Scientist: The target's chain ends in a tyrosine that forms part of the binding site. The target is a DUF4279 domain-containing protein from Stenotrophomonas: MVDEYFTVSLRIWHPTLLGDAITGALCLTPEVSHSVGTQRTTPFGDPLEGLYRCTYWSFPLVEKTPGVFTDGLSELLRRIERYRGFFAQTALDGGRTELFVGVFKEDSVGFTLEPHVMIELASLSLELSVDIY

The starting design is a 93-residue minibinder: RLELEASYHRDFEKILASYDPEDFYLSKDSARENRKLRIQLFKLYIKIAEKLSETMSEEQIVEYFESLFDEIFEETPNASLETLIEILKKLAQ

Colleague: That tyrosine, Y133, joins the target's F100 and F104 in an aromatic patch. All structures and binding effects here are computed predictions, not measurements. Each trial makes swaps in the best binder so far, the parent.

Scientist: What do S18Y in helix 1, D23K in the following loop and R38W in helix 2 do?

Colleague: They are predicted to diminish binding. Y18 adds packing on the target's T42, and W38 removes a positive charge near the target's R11, but K23 makes no lasting contact. These contacts leave the decline unexplained.

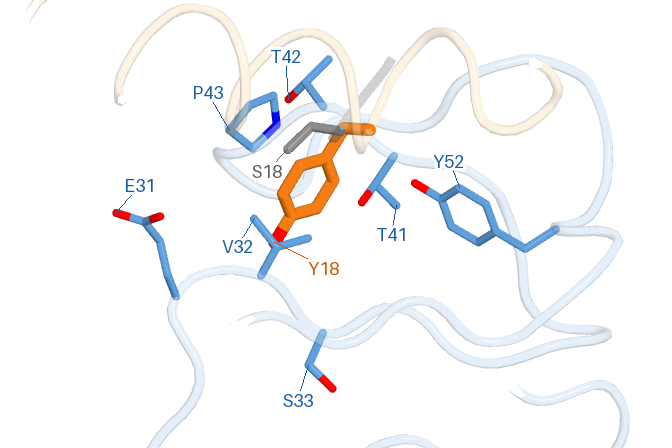
S18Y near the target's T42, P43 and Y52, with the old side chain gray, the new orange and the target's residues blue. Here and below, any dashes link polar atoms that lie close in one sampled model; a bond that most other predictions lack is treated as absent in the text.

Scientist: And L2Y and A6L in helix 1, with F24R in the loop?

Colleague: Predicted binding is about unchanged. L6 gains the target's Y5, while Y2 loses its D3 and R24 leaves its W13. Gains and losses may cancel.

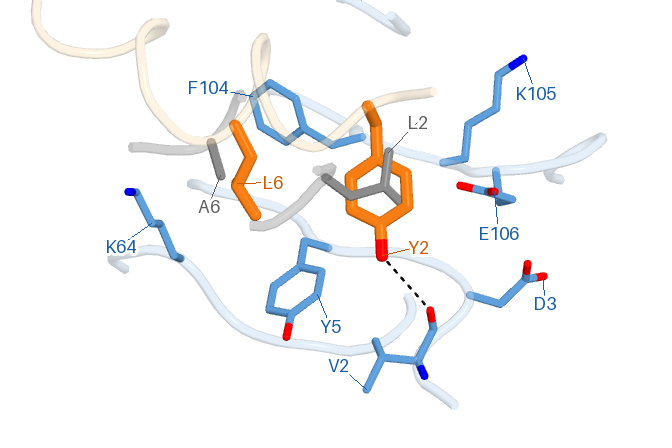
L2Y and A6L beside the target's Y5, K64 and F104.

Scientist: How about H9Y in helix 1, F73V in helix 3 and P77E just beyond?

Colleague: That design is expected to be a much weaker binder. Y9 still lies on the aromatic patch but lacks histidine's hydrogen bond to the target's Y133. Position 77 also loses its backbone hydrogen bond to the target's R40. Either loss could matter.

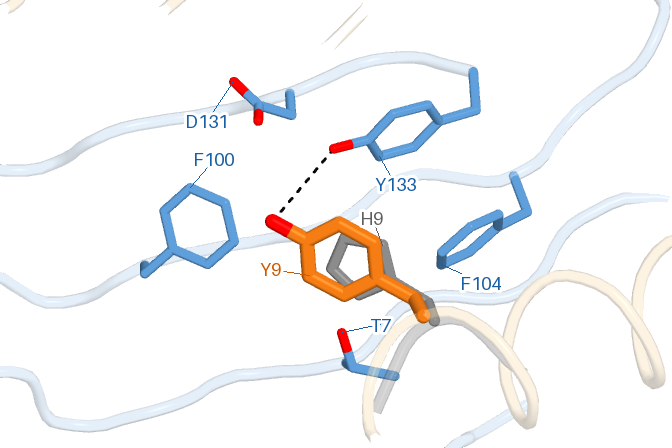
H9Y beside the target's F100, F104 and Y133.

Scientist: What about L2F, the loop swap E22W and I39N in helix 2?

Colleague: They are computed to be strongly unfavorable. Leucine lay along the target's D3, Y5 and F104 through E106, whereas F2 meets only E106. Polar N39 loses packing on the target's D131, and W22 finds no partner.

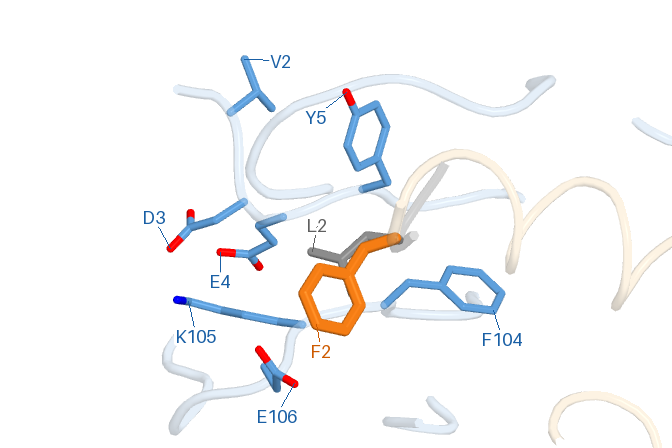
L2F near the target's Y5, F104 and E106.

Scientist: Take E5Q, Y25M and K51R, in helix 1, the loop and helix 2.

Colleague: Their computed effect is roughly neutral, perhaps because all three are peripheral. Position 5 still grazes the target's F104, position 25 loses a faint touch on its R53, and position 51 stays clear.

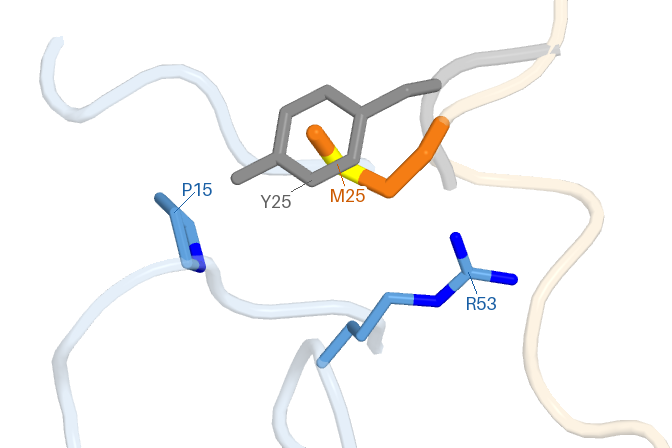
Y25M near the target's P15 and R53.

Scientist: And E5N and S7F in helix 1, with K43E in helix 2?

Colleague: Binding is predicted to stay about level. F7 cannot make serine's hydrogen bond to the target's K64, and E43 leaves its Y133. Those contacts may be dispensable, or offset by the binder's E13 pairing with the target's R11.

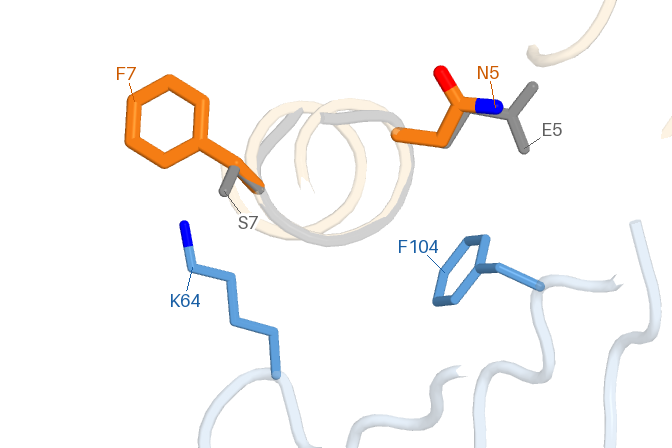
S7F and E5N near the target's K64 and F104.

Scientist: What comes of E5R, F24W and the helix 2 swap R35Y?

Colleague: They are predicted to diminish binding sharply. R5 gains a salt bridge to the target's E106, and W24 stays on its W13. However, R35 hydrogen-bonded to the target's S129 and paired with its D131, where uncharged tyrosine merely packs. That is a plausible cause.

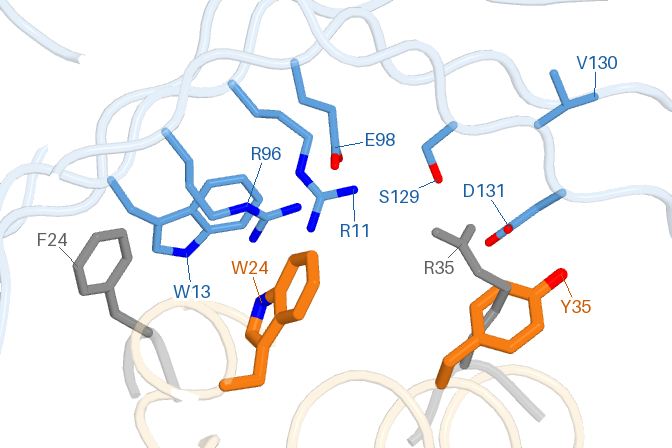
R35Y and F24W near the target's W13, S129 and D131.

Scientist: Suppose R35Y comes with R10M in helix 1 and F42L in helix 2.

Colleague: A far weaker binder is expected, and its placement is too uncertain to read new contacts. In the parent, R10 pairs with the target's E31 and E63, and F42 rests on its F104 and Y133. Removing both arginines and a ring probably strips away too much.

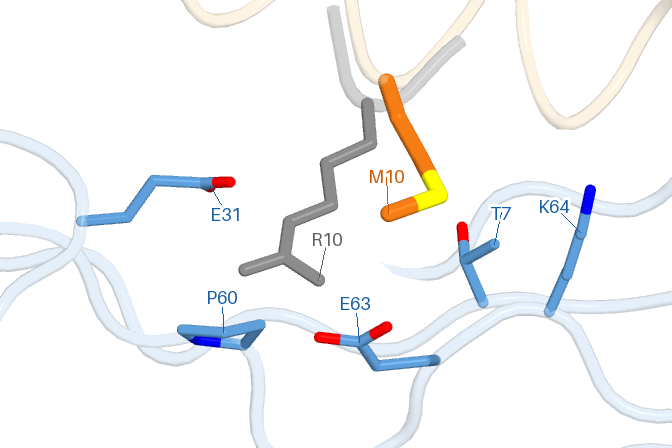
R10M near the target's E31, P60 and E63.

Scientist: What about K14R in helix 1, D23E in the loop and D70S in helix 3?

Colleague: These are predicted to boost binding, so this becomes the parent. R14 keeps lysine's packing on the target's E31 and V32. The longer E23 forms a salt bridge with the target's R11, and S70 settles against its T42 and F44. The binder's E22 also pairs with the target's R53. No swap can be credited alone.

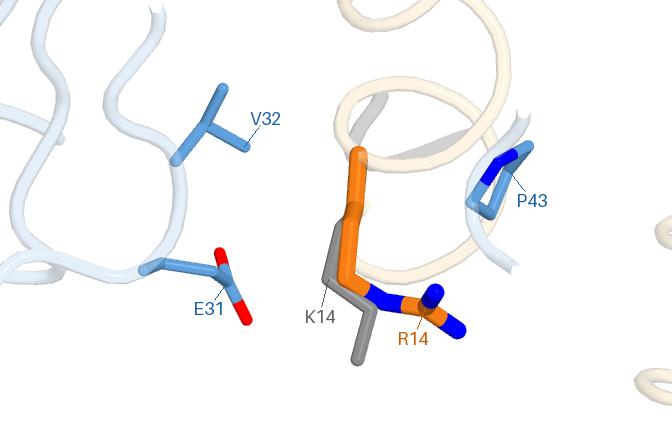
K14R beside the target's E31, V32 and P43.

Scientist: And L2P, Y25F and the helix 3 swap E66K?

Colleague: Together they are computed to be favorable and are carried forward. P2 keeps leucine's contacts except the target's Y5, and proline often suits a helix's start. F25 packs on the target's R53 and C54, as tyrosine did in the parent. K66 stays on the target's F44 and adds its P43. The binder's R14 now forms a salt bridge with the target's E31, which may help.

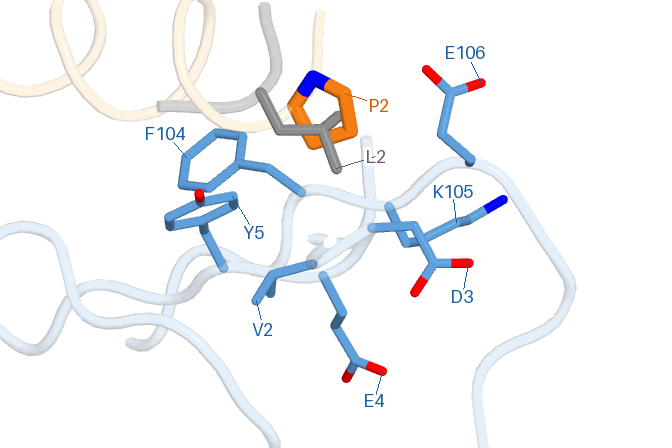
L2P beside the target's D3, F104, K105 and E106.

Scientist: How do R10K, F25V and E74K in helix 3 fare?

Colleague: The result is expected to be a weaker binder. K10 keeps both salt bridges but loses the target's P60, hinting that arginine supplies shape as well as charge. V25 trades the target's R53 and C54 for W13, and K74 leaves its T42.

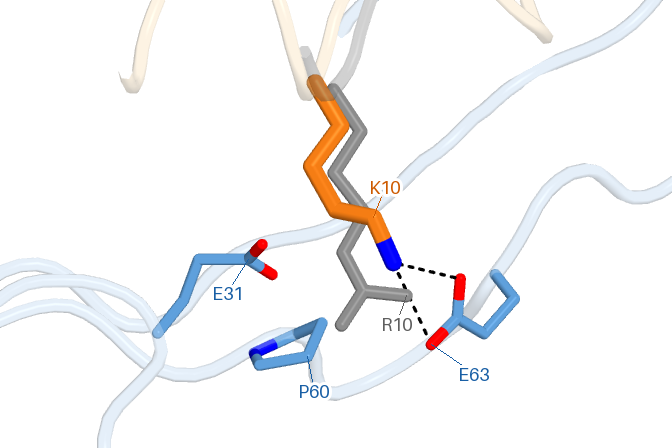
R10K near the target's E31, P60 and E63.

Scientist: What of A17L in helix 1, with R35Q and I39Y?

Colleague: Predicted binding diminishes. Alanine fitted against the target's V32 and Y56, but bulkier leucine keeps only Y56. Neutral Q35 loses arginine's salt bridge and hydrogen bonds, and Y39 loses the target's D131.

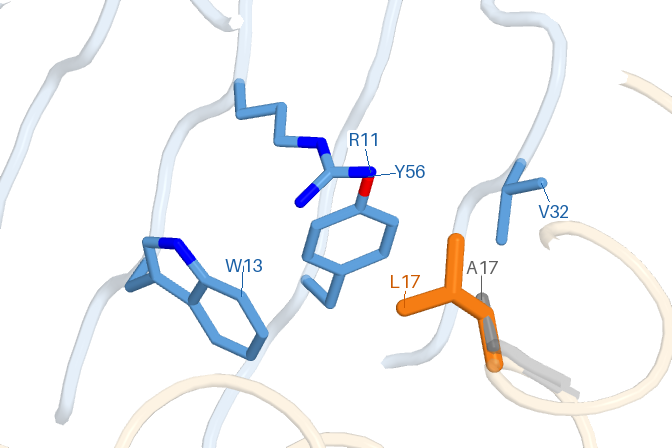
A17L near the target's V32 and Y56.

Scientist: And R10F, E22R and R35G?

Colleague: The combination is computed to be highly unfavorable, plausibly because each swap breaks a charge pairing. F10 packs on the target's T7 and P60 without engaging its acids, R22 puts a positive charge against its R53, and G35 has no side chain to offer its D131.

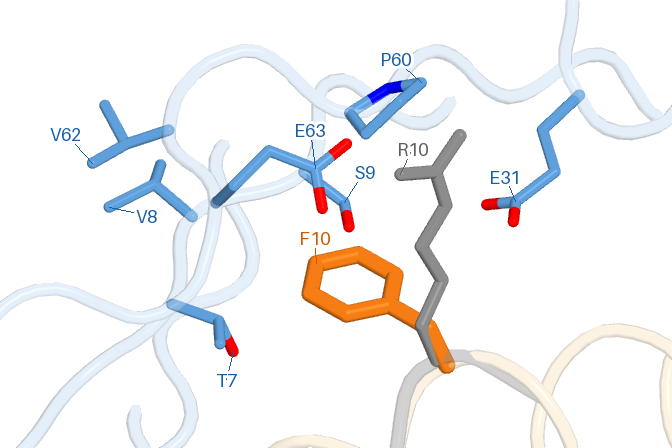
R10F near the target's T7, E31, P60 and E63.

Scientist: What happens with A17G, K43V and E74D?

Colleague: They are predicted to diminish binding greatly, and no reliable bound arrangement emerges. Glycine removes the methyl that met the target's V32 and Y56 and may loosen the helix. The other swaps shorten side chains that reached the target's Y133 and T42. The cause remains uncertain.

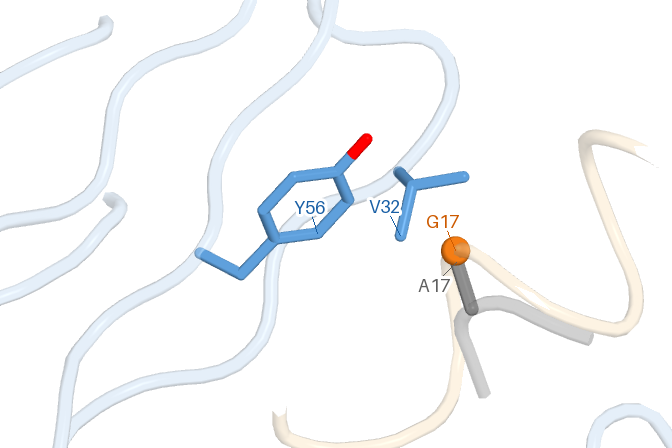
A17G near the target's V32 and Y56.

Scientist: How about A6N, F25Y and F73Y?

Colleague: Expect a much weaker binder. N6 adds contact with the target's Y5, but the binder's E3 and S7 lose their hold on its K64. Y25 leaves the target's R53 and C54, and Y73 loses close packing on its P43 and L48. Tyrosine packed at position 25 in an earlier parent, so that hydroxyl alone is a doubtful explanation.

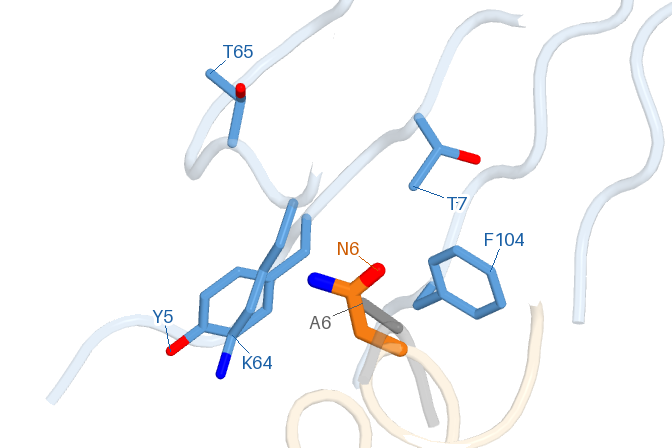
A6N beside the target's Y5, K64 and F104.

Scientist: And P2L, I15L and S18L, all in helix 1?

Colleague: Their computed effect is unfavorable. L2 regains the target's Y5 and L18 packs on its P43, but L15 loosens from P43, and the binder's E63 and S67 leave the target's F44. Bulk at position 18 may unsettle the fit against that target loop.

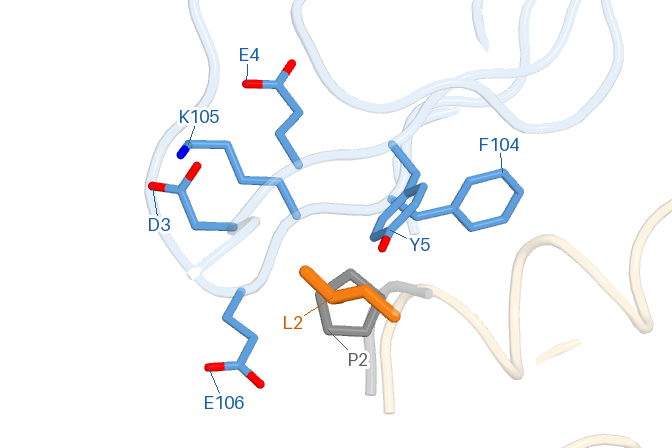
P2L beside the target's D3, Y5 and F104.

Scientist: What do R10V, R14Y and E74P give?

Colleague: They give what is expected to be a weaker binder. V10 and Y14 forfeit the arginines' salt bridges to the target's E31 and E63. New packing, of Y14 on the target's P43 and P74 on its L48, apparently fails to compensate.

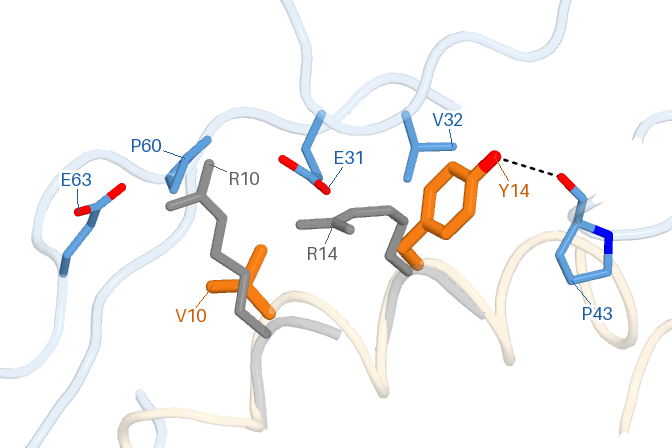
R14Y and R10V near the target's E31, V32 and E63.

Scientist: How does S18Y do alongside F25E and F42W?

Colleague: The set is predicted to diminish binding. W42 keeps phenylalanine's partners, but E25 loses the target's R53 and C54. Y18 packs on the target's V32, T42 and P43, while the binder's E63 and S67 leave its F44, as with L18.

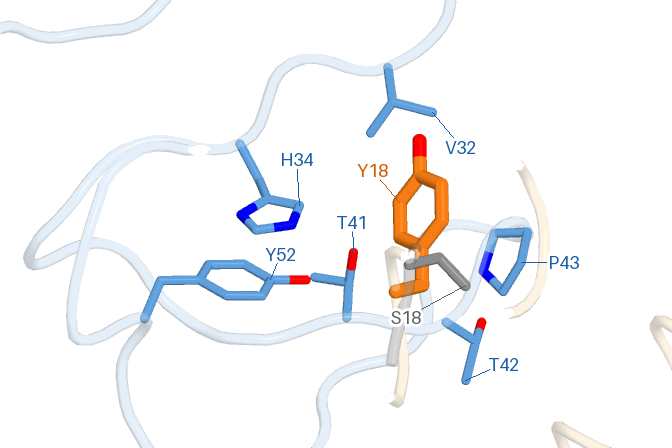
S18Y beside the target's V32, T42 and P43.

Scientist: And E3F in helix 1, with R38S and S70R?

Colleague: These are computed to be very unfavorable. F3 loses glutamate's hydrogen bond to the target's Y5 and salt bridge to its K64. R70 shifts from the target's T42 to F44. S38 removes a like charge near the target's R11, but the binder's E23 loses its pairing there.

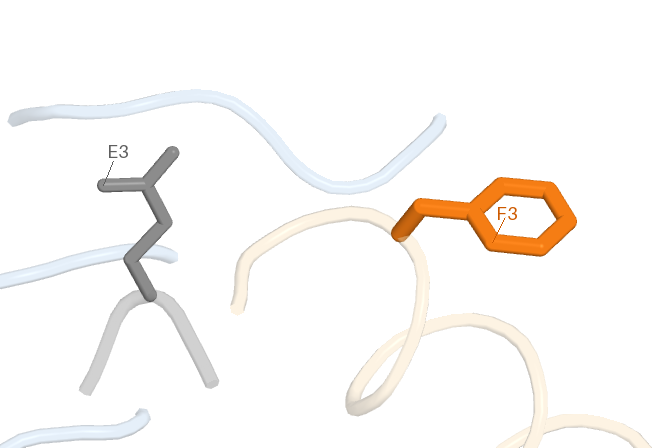
E3F, with the old binder laid onto the new pose and no target residue close enough to draw.

Scientist: Which design is best overall?

Colleague: The one carrying L2P, K14R, D23E, Y25F, E66K and D70S. It has a confidently modelled interface and is expected to be a much stronger binder than the start: RPELEASYHRDFERILASYDPEEFFLSKDSARENRKLRIQLFKLYIKIAEKLSETMSEEQIVEYFKSLFSEIFEETPNASLETLIEILKKLAQ

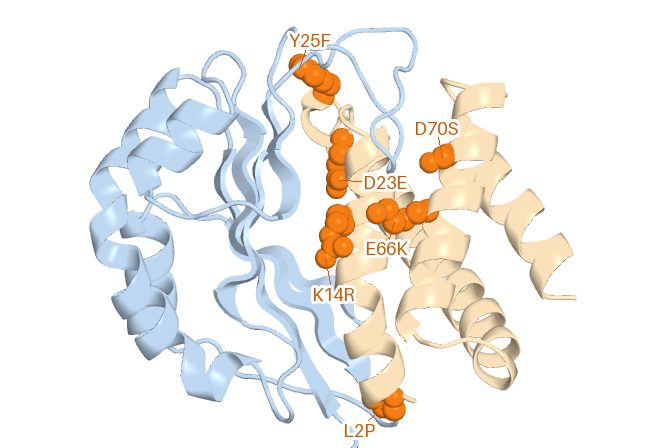
The final complex, target pale blue and binder pale orange, with side chains that differ from the start as orange spheres.

Scientist: So what does this target want?

Colleague: Swaps always came in groups, so individual preferences are inferred. The predictions favor matched charges: binder arginines at 10 and 14 for the target's E31 and E63, arginine at 35 for its D131, and glutamates at 3, 22 and 23 for its K64, R53 and R11.

They also favor the binder's H9, I39 and F42 against the aromatic patch, phenylalanines at 24 and 25 around the target's W13, R53 and C54, and the binder's K66, S70 and F73 along the target loop from T42 to L48. Positions 17 and 18 seem best kept small, as alanine and serine. Avoid trading salt bridges for hydrophobic bulk, replacing R10 or R35, or enlarging position 18.